Mutating a minibinder against a DDE Tnp4 domain-containing protein

The target is a DDE Tnp4 domain-containing protein from Petrosaviidae.

Target sequence: MFLLVVGHNQRYRTLQPIFRRSTEVISRYLKAMLYAIGELRDEMIRPPSNHCHHKIQESPRFNPYFKDCVGAIDGTHVLARVPKSISAAFRGRKVGTTQNVMATVDFDLKFTYVLADWEGSAHDALILANSLEREDGLKVPTGKFFLVDAGYAVRPGFLPPYHGMRYHLKENGRGNHPQNAKELFNLRHSSLRTMVERAFAAYKNHWKFVYNKPFHGYKTQVKVVLACAILHNWVLQYGEDEYFPPEETWDPEPNDEDHNDIVHDNISWAHKRDKFANQMWANRGLANI

Starting binder sequence: SKKLEKLKEINIEEIEEIIEEIDEHIEEYEEIIEEFEESGGDPEIYEELVEEAEYIKMFLSLLKLFLDLLKLIEYILEEKENR

Folding the sequences together gives this model.
């Protein structure tokens, strides 16, 4: 028993220096690849079009109410390797240290903005506010807006569903039809947002290693997240589409009240949402069987 | 674009050779992991060996995907020049 264990340790010790040299070679080429892919950033990650997407324009459920919608925002947490001295800032609700990645996606499922440099304890609303203040920050075309989840406040250019009111996408007419304008708005908001959420699911499925225990430092992780987003857009433009998951059921369960009390609802845009909700309710059609 | 043409400077054949070398080392390392497990080795050391092998395999998969991207970019750029 002991001699077998010692014998296997001897073989391990013989191969370990060679395996470590292979790891160093991979790291060197990874850095070169991240640099090369990073040079594609401005070509592959571009602001959304000002034109109404055909998926909205051709749908009576979404047109004209969502004609100025250019995509959606979502966030994800990825594991982060950080020194213990700063690890508290990277601890959120999840076990372990994470970074909070914010991205916007259009109706062609392409990333239009990525911000991948925030601690896991940072609230989504703070990250959004920071992205709007940066010189290289998120740009919302005049009069356009992104869909955001219920954890965000109403802001110019960012439209959440009505807070505290949920409607399941896949529920049917067995007493679960929308009963008022706000429920109908939330249903259609969810339906439209689901069309773009496939991009985030595809990103997660293709780049699963991004979400696993990292072996490289935090700065390299940020570059990897960005590079995978660039490659995602590249594959969409020049590759095959079989990587995207089928249509998903959206079930918006509130996380532990992610709403940041520092950022309040914009009154003008809240009235705009009310107008959309009332218009779509009035026009919903009584001929629905 | 001109930024896409800069990617042609990356030596694809050198990357392919490195991938093949690392694949061989991974196979050898996995044999040791199996023998270590069969001999009743320390479970913590076994888990460390498996994690290290999985890490390298993940980066090797990324390197292979990046290589495929470089080949596709080169093909597209050559098609545009032939117009």
């Amino acid at each position: 028993m002991f001699l077998l264990v010692v014998g296997h340790n001897q073989r391990y010790r013989t191969l370990q220096p060679i395996f470590r040299r292979s790891t160093e070679v991979i790291s060197r080429y990874l850095k070169a690849m991240l640099y090369a892919i990073g040079e594609l950033r401005d070509e592959m990650i571009r602001p959304p079009s000002n034109h109404c997407h055909h998926k909205i324009q051709e749908s009576p459920r979404f047109n004209p109410y969502f004609k100025d919608c250019v995509g959606a925002i979502d966030g994800t947490h990825v594991l982060a390797r950080v020194p213990k001295s700063i690890s508290a800032a990277f601890r959120g609700r999840k076990v372990g240290t994470t970074q909070n990645v914010m991205a916007t996606v259009d109706f062609d499922l392409k990333f239009t903005y990525v911000l991948a440099d925030w601690e896991g304890s940072a609230h989504d609303a703070l990250i959004l506010a920071n992205s709007l203040e940066r010189e290289d920050g998120l740009k919302v075309p005049t009069g356009k807006f992104f869909l955001v989840d219920a954890g965000y406040a109403v802001r110019p250019g960012f439209l959440p569903p009505y807070h505290g009111m949920r409607y399941h996408l896949k529920e049917n007419g067995r007493g679960n039809h929308p009963q008022n304008a706000k429920e109908l708005f939330n249903l259609r908001h969810s339906s439209l947002r689901t069309m773009v959420e496939r991009a985030f699911a595809a990103y997660k499925n293709h780049w699963k290693f991004v979400y696993n225990k990292p072996f490289h430092g935090y700065k390299t992780q940020v570059k990897v997240v960005l590079a995978c987003a660039i490659l995602h857009n590249w594959v969409l433009q020049y590759g095959e589409d079989e990587y995207f998951p089928p249509e998903e059921t959206w079930d918006p369960e509130p996380n532990d009240e992610d709403h940041n009390d520092i950022v309040h609802d914009n009154i003008s845009w809240a009235h705009k949402r009310d107008k959309f909700a009332n218009q779509m309710w009035a026009n919903r059609g009584l001929a629905n069987i | 674009s001109k930024k896409l043409e800069k990617l042609k400077e990356i030596n694809i054949e050198e990357i392919e050779e490195i991938i093949e070398e690392i694949d061989e080392h991974i196979e050898e390392y996995e044999e040791i992991i199996e023998e270590f497990e069969e001999s009743g080795g320390d479970p913590e050391i076994y888990e460390e060996l498996v994690e290290e092998a999985e890490y390298i395999k993940m980066f090797l998969s990324l390197l292979k995907l990046f290589l495929d991207l470089l080949k596709l970019i080169e093909y597209i750029l050559e098609e545009k020049e032939n117009r």

Every structure here is computed, and every verdict on binding is a prediction from the modeled interface, not a measurement.

Trial 1 makes three mutations in the binder: p.Lys3Glu in helix 1, p.Ile33Lys in helix 2 and p.Phe66Tyr in helix 3. Together they are expected to hurt binding relative to the parent, meaning the best design so far, which for now is the starting sequence. The mutations reverse a charge, replace a hydrophobic side chain with a charged one and add a hydroxyl to a ring. Neither design can be placed reliably on the target, so contacts cannot explain the loss. The parent stays.

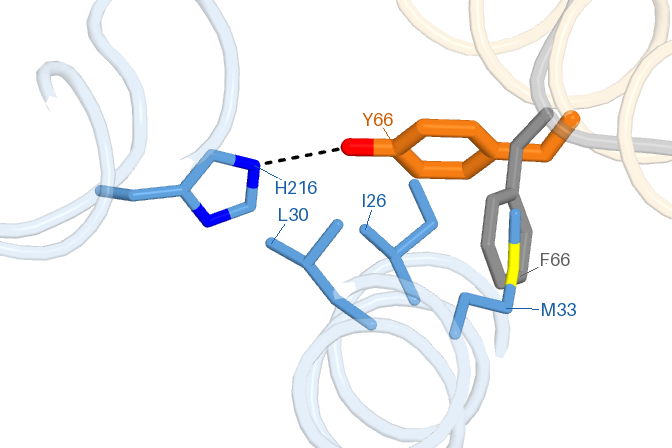
Binder mutation p.Phe66Tyr, with the old binder laid onto the new pose, showing the old side chain in gray, the new one in orange and target Ile26, Leu30, Met33 and His216 in blue. In every panel, a dashed line is a polar contact in that particular model; only those that persist from model to model count as bonds in the text.

Trial 2 combines p.Ile18Val and p.Tyr29Phe in helix 2 with p.Leu65Phe in helix 3. Predicted binding is about the same. Unlike the parent, this variant has a defined position: binder Val18 rests against target Val25, binder Phe29 against target Phe19, and binder Phe65 against target Trp207 and Phe209. These are reasonable nonpolar pairings, but they bring no clear advantage here, and the variant is set aside.

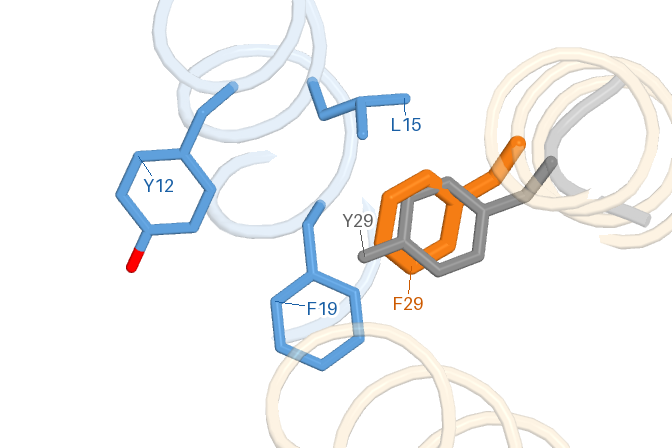
Binder mutation p.Tyr29Phe beside target Tyr12, Leu15 and Phe19.

Trial 3 joins p.Lys3Glu in helix 1 to p.Tyr55Arg and p.Phe66Tyr in helix 3. The variant is expected to be a weaker binder and is dropped. It has no dependable pose to interpret. Two of its mutations also appear in trial 1, which casts suspicion on that pair without separating them.

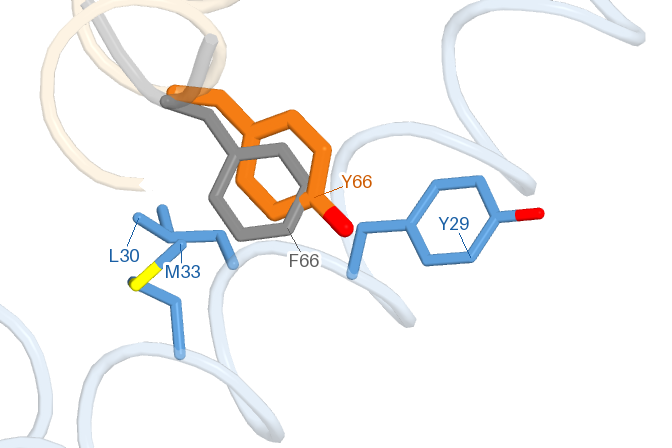
Binder mutation p.Phe66Tyr near target Tyr29, Leu30 and Met33, with the old binder laid onto the new pose.

Trial 4 introduces p.Phe36Leu and p.Ser39Asp in helix 2 and p.Phe66Gln in helix 3. This set is predicted to diminish binding, so the parent stands. The binder's placement is again uncertain. This time Phe66 gives way to a polar amide while Lys3 is untouched, a hint that the binder's ring at position 66 matters.

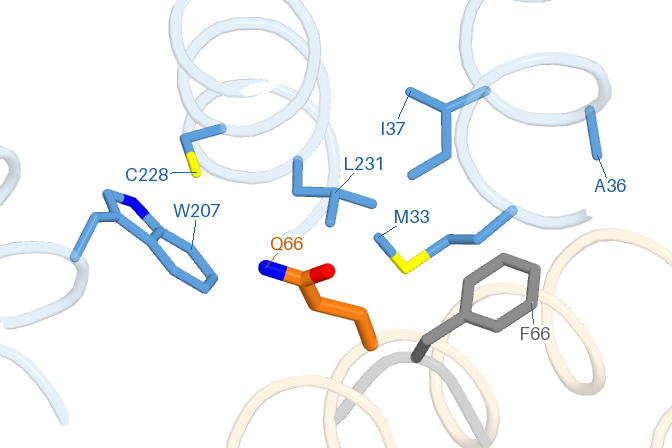
Binder mutation p.Phe66Gln among target Met33, Ile37, Trp207 and Leu231.

Trial 5 changes each helix in turn, with p.Leu7Tyr, p.Ile15Val and p.Phe59His. The combination is expected to hurt and is not kept. Two hydrophobic side chains become more polar and another shrinks, but without a trustworthy pose the cause remains open.

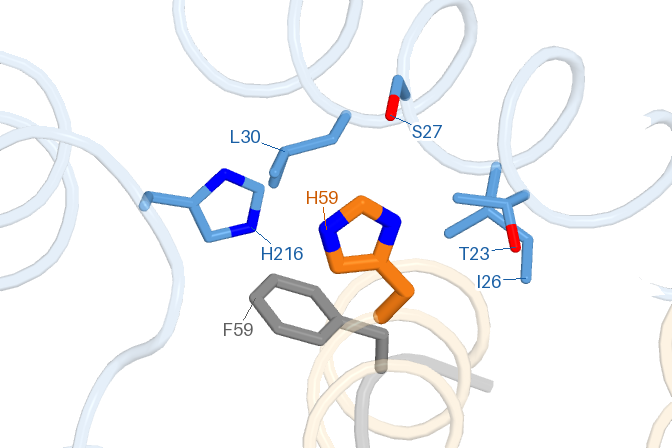
Binder mutation p.Phe59His beside target Thr23, Ile26, Ser27 and His216.

Trial 6 tests p.Glu14Ala and p.Ser39Ala in helix 2 with p.Phe66Thr in helix 3. A weaker binder is expected, and the parent remains. No contacts can be assigned. Still, tyrosine, glutamine and threonine at binder position 66 have all accompanied losses, suggesting that it prefers a large, fully nonpolar side chain.

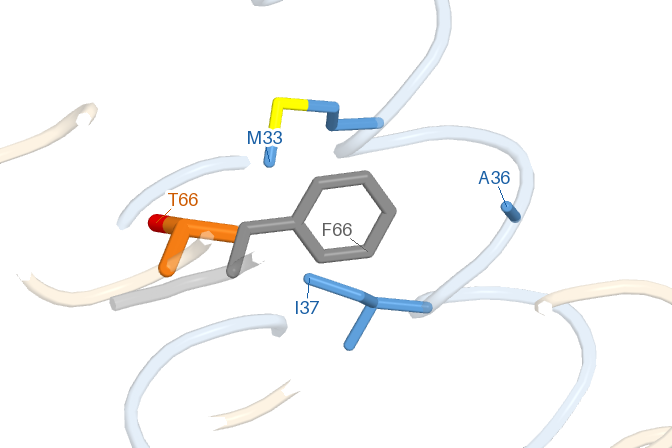
Binder mutation p.Phe66Thr near target Met33, Ala36 and Ile37.

Trial 7 makes p.Leu4Asn in helix 1, p.Ser39Trp in helix 2 and p.Leu65Val in helix 3. Binding is predicted to be essentially unchanged, and none is carried forward. With the complex still poorly defined, harmless changes cannot be told apart from changes that cancel out.

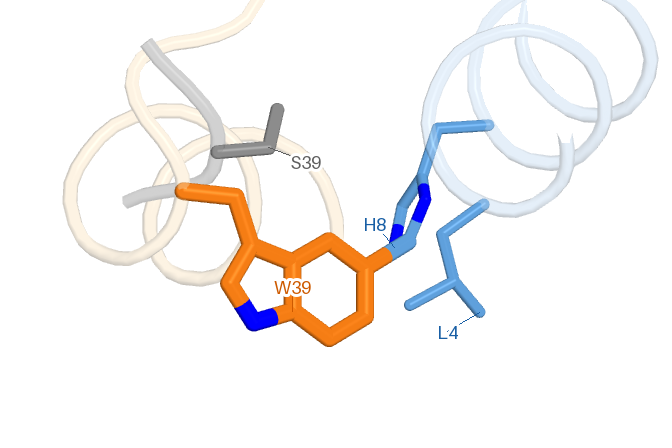
Binder mutation p.Ser39Trp near target Leu4 and His8, with the old binder laid onto the new pose.

Trial 8 brings together p.Ser39Gln in helix 2 and p.Phe59Tyr and p.Leu69Val in helix 3. They are expected neither to help nor to hurt appreciably. The variant does settle onto the target. Binder Gln39 hydrogen-bonds to target His8, binder Tyr59 lies against target Ile26, Phe215 and His216, and binder Val69 meets target Leu231. A large aromatic ring at position 59 appears acceptable, but the parent is retained.

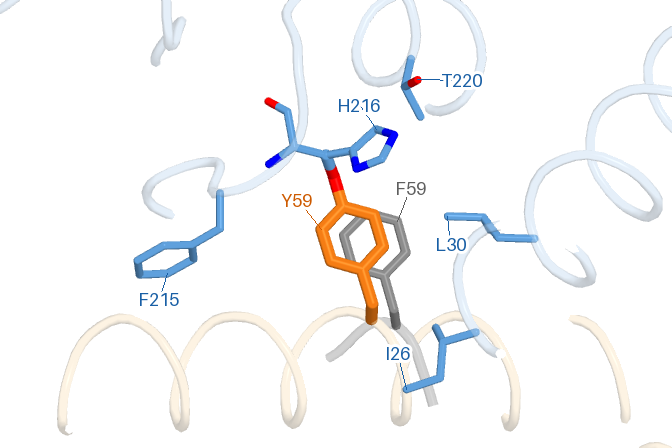
Binder mutation p.Phe59Tyr among target Ile26, Leu30, Phe215 and His216.

Trial 9 carries p.Leu7Phe in helix 1, p.Ile15Val in helix 2 and p.Met58Tyr in helix 3. The variant is expected to bind about as well as the parent, which stays in place. All three positions remain largely hydrophobic, and no reliable pose emerges to show what they touch.

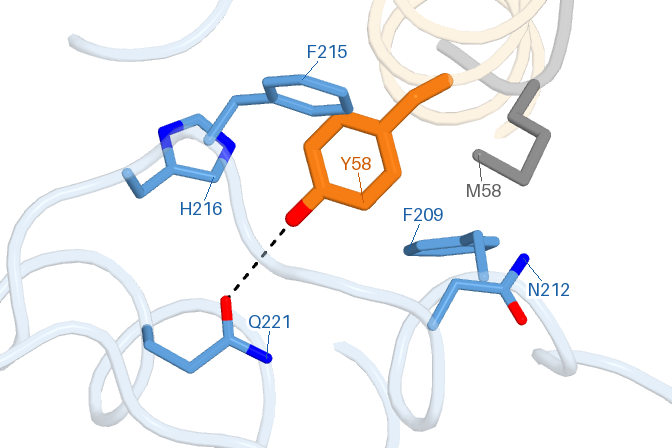
Binder mutation p.Met58Tyr near target Phe209, Asn212, Phe215 and His216.

Trial 10 combines p.Ile18Val and p.His25Asp in helix 2 with p.Met58Glu in helix 3. The set is predicted to boost binding greatly. Where the parent has no settled placement, binder Glu58 now forms a salt bridge with target Lys213 and leans on target Phe215. Binder Val18 sits against target Tyr29, while binder Asp25 only grazes target Ile18 and Ser22.

Glutamate suits this site because its carboxylate can pair with lysine while its methylene groups lie against a ring. Neither methionine nor the tyrosine of trial 9 offers that charge. Glu58 is therefore a plausible contributor, especially as Val18 brought no clear gain in trial 2, although no variant isolates it. All three mutations pass into the new parent.

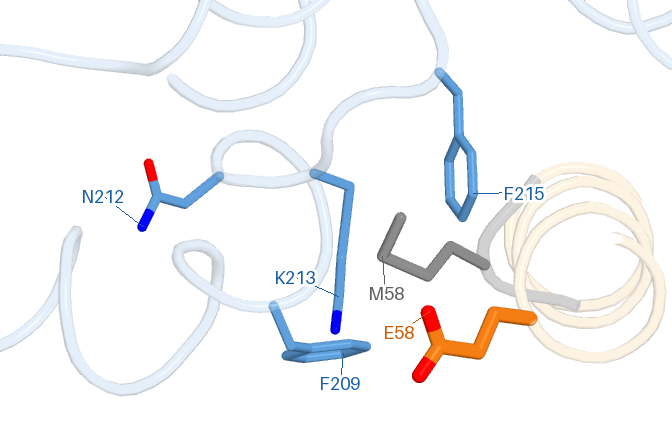
Binder mutation p.Met58Glu beside target Phe209, Asn212, Lys213 and Phe215.

Trial 11 applies p.Lys3Asn in helix 1, p.Asp23Lys in helix 2 and p.Glu52Ala in helix 3. The result is expected to be a much weaker binder. Binder Lys3 only brushes target Glu39 and Leu40, whereas Asn3 hydrogen-bonds to the backbone of that glutamate. Binder position 23 has no lasting contact in either form. Binder Ala52 keeps the contact that Glu52 makes with target Phe19 and adds target Phe2 and Phe215.

Locally this looks harmless, but the whole binder shifts. It gains some contacts, including a hydrogen bond from its Asp25 to target Ser22, while its Ile15 leaves target Tyr29 and Met33 and its Ile22 leaves target Ile26. The lost hydrophobic packing may outweigh the gains. The parent is kept.

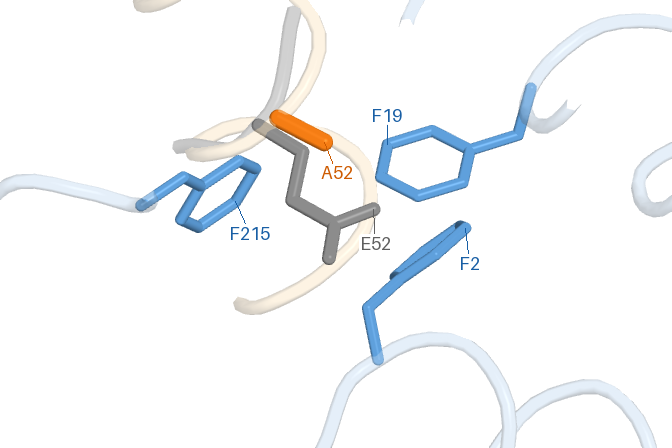
Binder mutation p.Glu52Ala near target Phe2, Phe19 and Phe215, with the old binder laid onto the new pose.

Trial 12 makes p.Glu35Gln in helix 2 and p.Phe59Glu and p.Leu63Val in helix 3. These mutations are predicted to diminish binding. Binder Glu35 forms a salt bridge with target Arg11, which neutral Gln35 trades for contact with target His8. Binder Phe59 spreads across target Thr23, Ile26, Ser27, Phe215 and His216. Glu59 hydrogen-bonds to that serine but gives up Thr23, Ile26 and Phe215, and it brings a charge beside target Leu30. Binder Val63 still reaches target Ile26, Leu30 and Met33, but loses the longer leucine's contact with target Tyr29.

Elsewhere, binder Glu48 and Glu52 gain salt bridges to target Arg20, while packing against target Tyr12, Phe19 and Val210 is reduced. The new polar contacts apparently do not repay the lost nonpolar ones, and the variant is dropped.

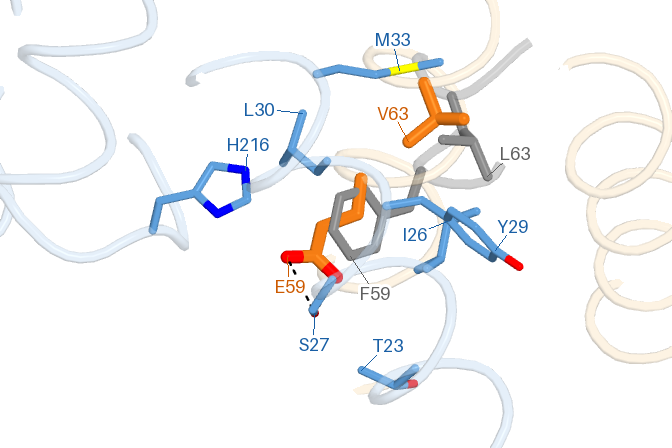
Binder mutations p.Phe59Glu and p.Leu63Val among target Ile26, Ser27, Tyr29, Leu30, Met33 and His216.

Trial 13 introduces p.Lys3Gly in helix 1, p.Tyr29Phe in helix 2 and p.Leu65Phe in helix 3. Together they are expected to help. Binder Tyr29 touches target Leu15 and Phe19, and Phe29, lacking the hydroxyl, also meets target Ile18 in this nonpolar patch. Binder Leu65 reaches only target Phe209, whereas the broader Phe65 adds target Trp207 and Val210. Binder Gly3, like the lysine before it, hardly engages the target. In addition, binder Ser1 gains a hydrogen bond to target Glu43, and binder Ile32 and Phe36 close against target Tyr12.

Fuller hydrophobic packing is a likely explanation. Both phenylalanines also appear in trial 2 without a clear benefit, so they may depend on Asp25 and Glu58 being present in the binder, or Gly3 may contribute. This variant becomes the parent.

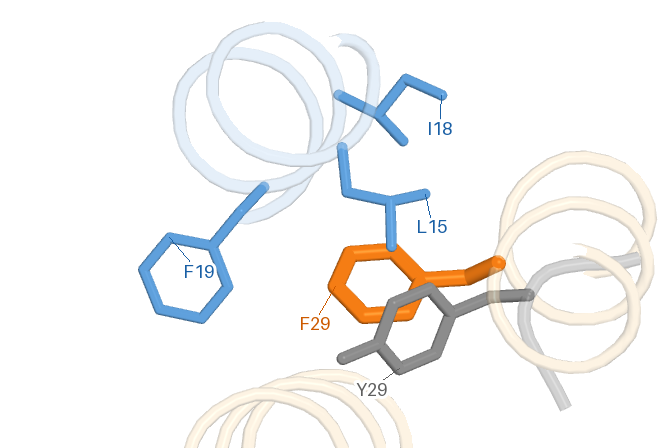
Binder mutation p.Tyr29Phe beside target Leu15, Ile18 and Phe19.

Trial 14 tests p.Glu14Asn in helix 2 with p.Glu58Val and p.Leu63Asn in helix 3. They are expected to hurt severely. In the parent, binder Glu14 hydrogen-bonds to target Tyr29, binder Glu58 pairs with target Lys213, and binder Leu63 nestles among target Ile26, Tyr29, Leu30 and Met33. The variant can no longer be positioned with confidence. Valine cannot form a salt bridge, and asparagine is costly to bury among nonpolar groups, so either could contribute, as could the shorter side chain at position 14. The parent stays.

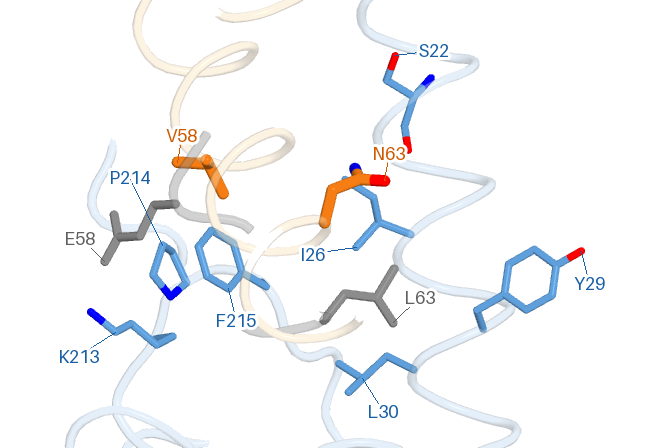
Binder mutations p.Leu63Asn and p.Glu58Val near target Ile26, Tyr29, Leu30, Lys213 and Phe215, with the variant laid onto the earlier design's pose.

Trial 15 joins p.Ile22His in helix 2 to p.Ile45Trp and p.Glu52Ala in helix 3. A far weaker binder is expected. Binder Ile22 lies against target Val25 and Ile26, while the more polar His22 loses the valine and hydrogen-bonds to target Ser22. Binder Trp45 keeps the isoleucine's contact with target Tyr12 and adds target Asn9, and binder position 52 still touches target Phe19.

Further away, binder Asp25 loses both its contact with target Ile18 and the salt bridge to target Arg21 that it has in this parent, and binder Leu49 parts from target Leu15. The bulkier residues may disturb the fit of their neighbors. Ala52 is also suspect, since it accompanies the large loss in trial 11, though its own contacts do not show why. None of these mutations is kept.

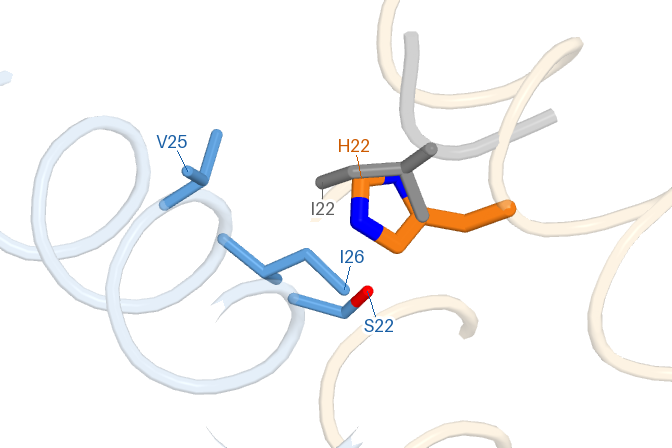
Binder mutation p.Ile22His beside target Ser22, Val25 and Ile26.

Trial 16 combines p.Glu14Pro in helix 2 with p.Tyr55His and p.Phe65Met in helix 3. The set is predicted to diminish binding sharply. Binder Pro14 loses the glutamate's hydrogen bond and merely skims target Tyr29. Binder Tyr55 spans target Phe19, Thr23 and Phe215, of which the smaller His55 retains only Phe215. Binder Met65 keeps target Trp207 and Phe209 but loses Val210. Proline also constrains the backbone, which may explain why nearby binder Ile10 comes away from target Ala32 and Ala36, and binder Ile15 from target Met33. The parent is retained.

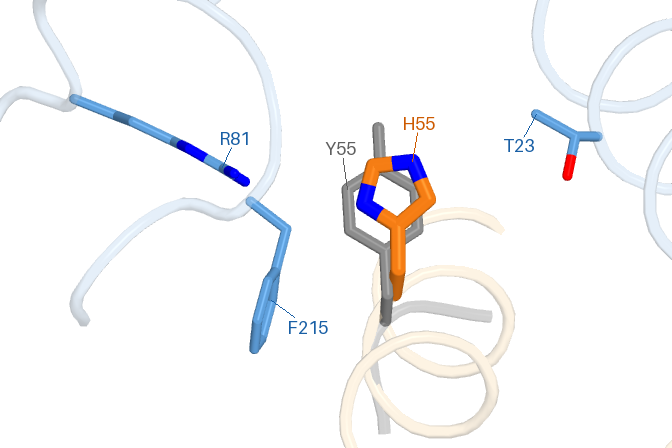
Binder mutation p.Tyr55His near target Thr23, Arg81 and Phe215, with the old binder laid onto the new pose.

The best design overall comes from trial 13. It carries p.Ile18Val, p.His25Asp and p.Met58Glu from trial 10, plus p.Lys3Gly, p.Tyr29Phe and p.Leu65Phe. Its interface is modeled with confidence, and it is expected to be a much stronger binder than the starting design.

Final binder sequence: SKGLEKLKEINIEEIEEVIEEIDEDIEEFEEIIEEFEESGGDPEIYEELVEEAEYIKEFLSLLKFFLDLLKLIEYILEEKENR

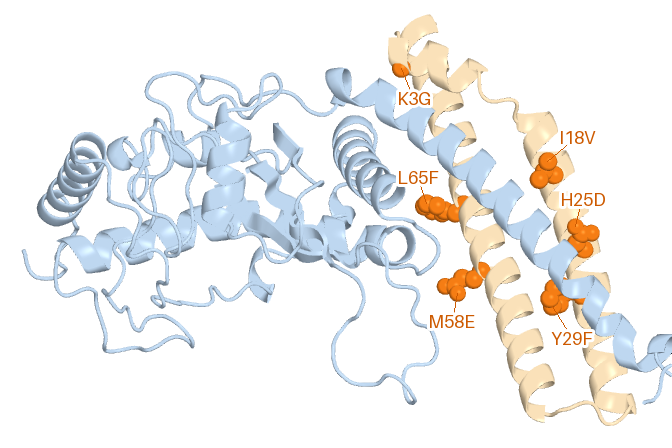
The whole final complex, with the target in pale blue, the binder in pale orange and the side chains that differ from the start as orange spheres.

For this target, the predictions favor a long hydrophobic face, much of it on binder helix 3. Binder Phe59, Leu63 and Phe66 together cover target Ile26, Leu30 and Met33, where large nonpolar side chains appear to fit best. Aromatic rings suit binder position 55, between target Phe19 and Phe215, and position 65, against target Trp207, Phe209 and Val210. On helix 2, binder Ile15, Val18 and Ile22 supply aliphatic packing along target Val25, Ile26, Tyr29 and Met33, while binder Phe29 covers target Leu15, Ile18 and Phe19.

Around that face, the predictions favor acidic side chains with specific partners: binder Glu58 with target Lys213, binder Asp25 with target Arg21, binder Glu35 with target Arg11, and binder Glu14 with target Tyr29. They disfavor polar replacements at binder positions 22 and 66, histidine or glutamate at 59, smaller or polar residues at 63, and the loss of Glu14, Glu52, Tyr55 or Glu58. Because every trial changes several residues, each of these preferences is an inference. The broadest is to preserve the hydrophobic packing, since variants that gain hydrogen bonds or salt bridges while giving it up are predicted to bind more weakly.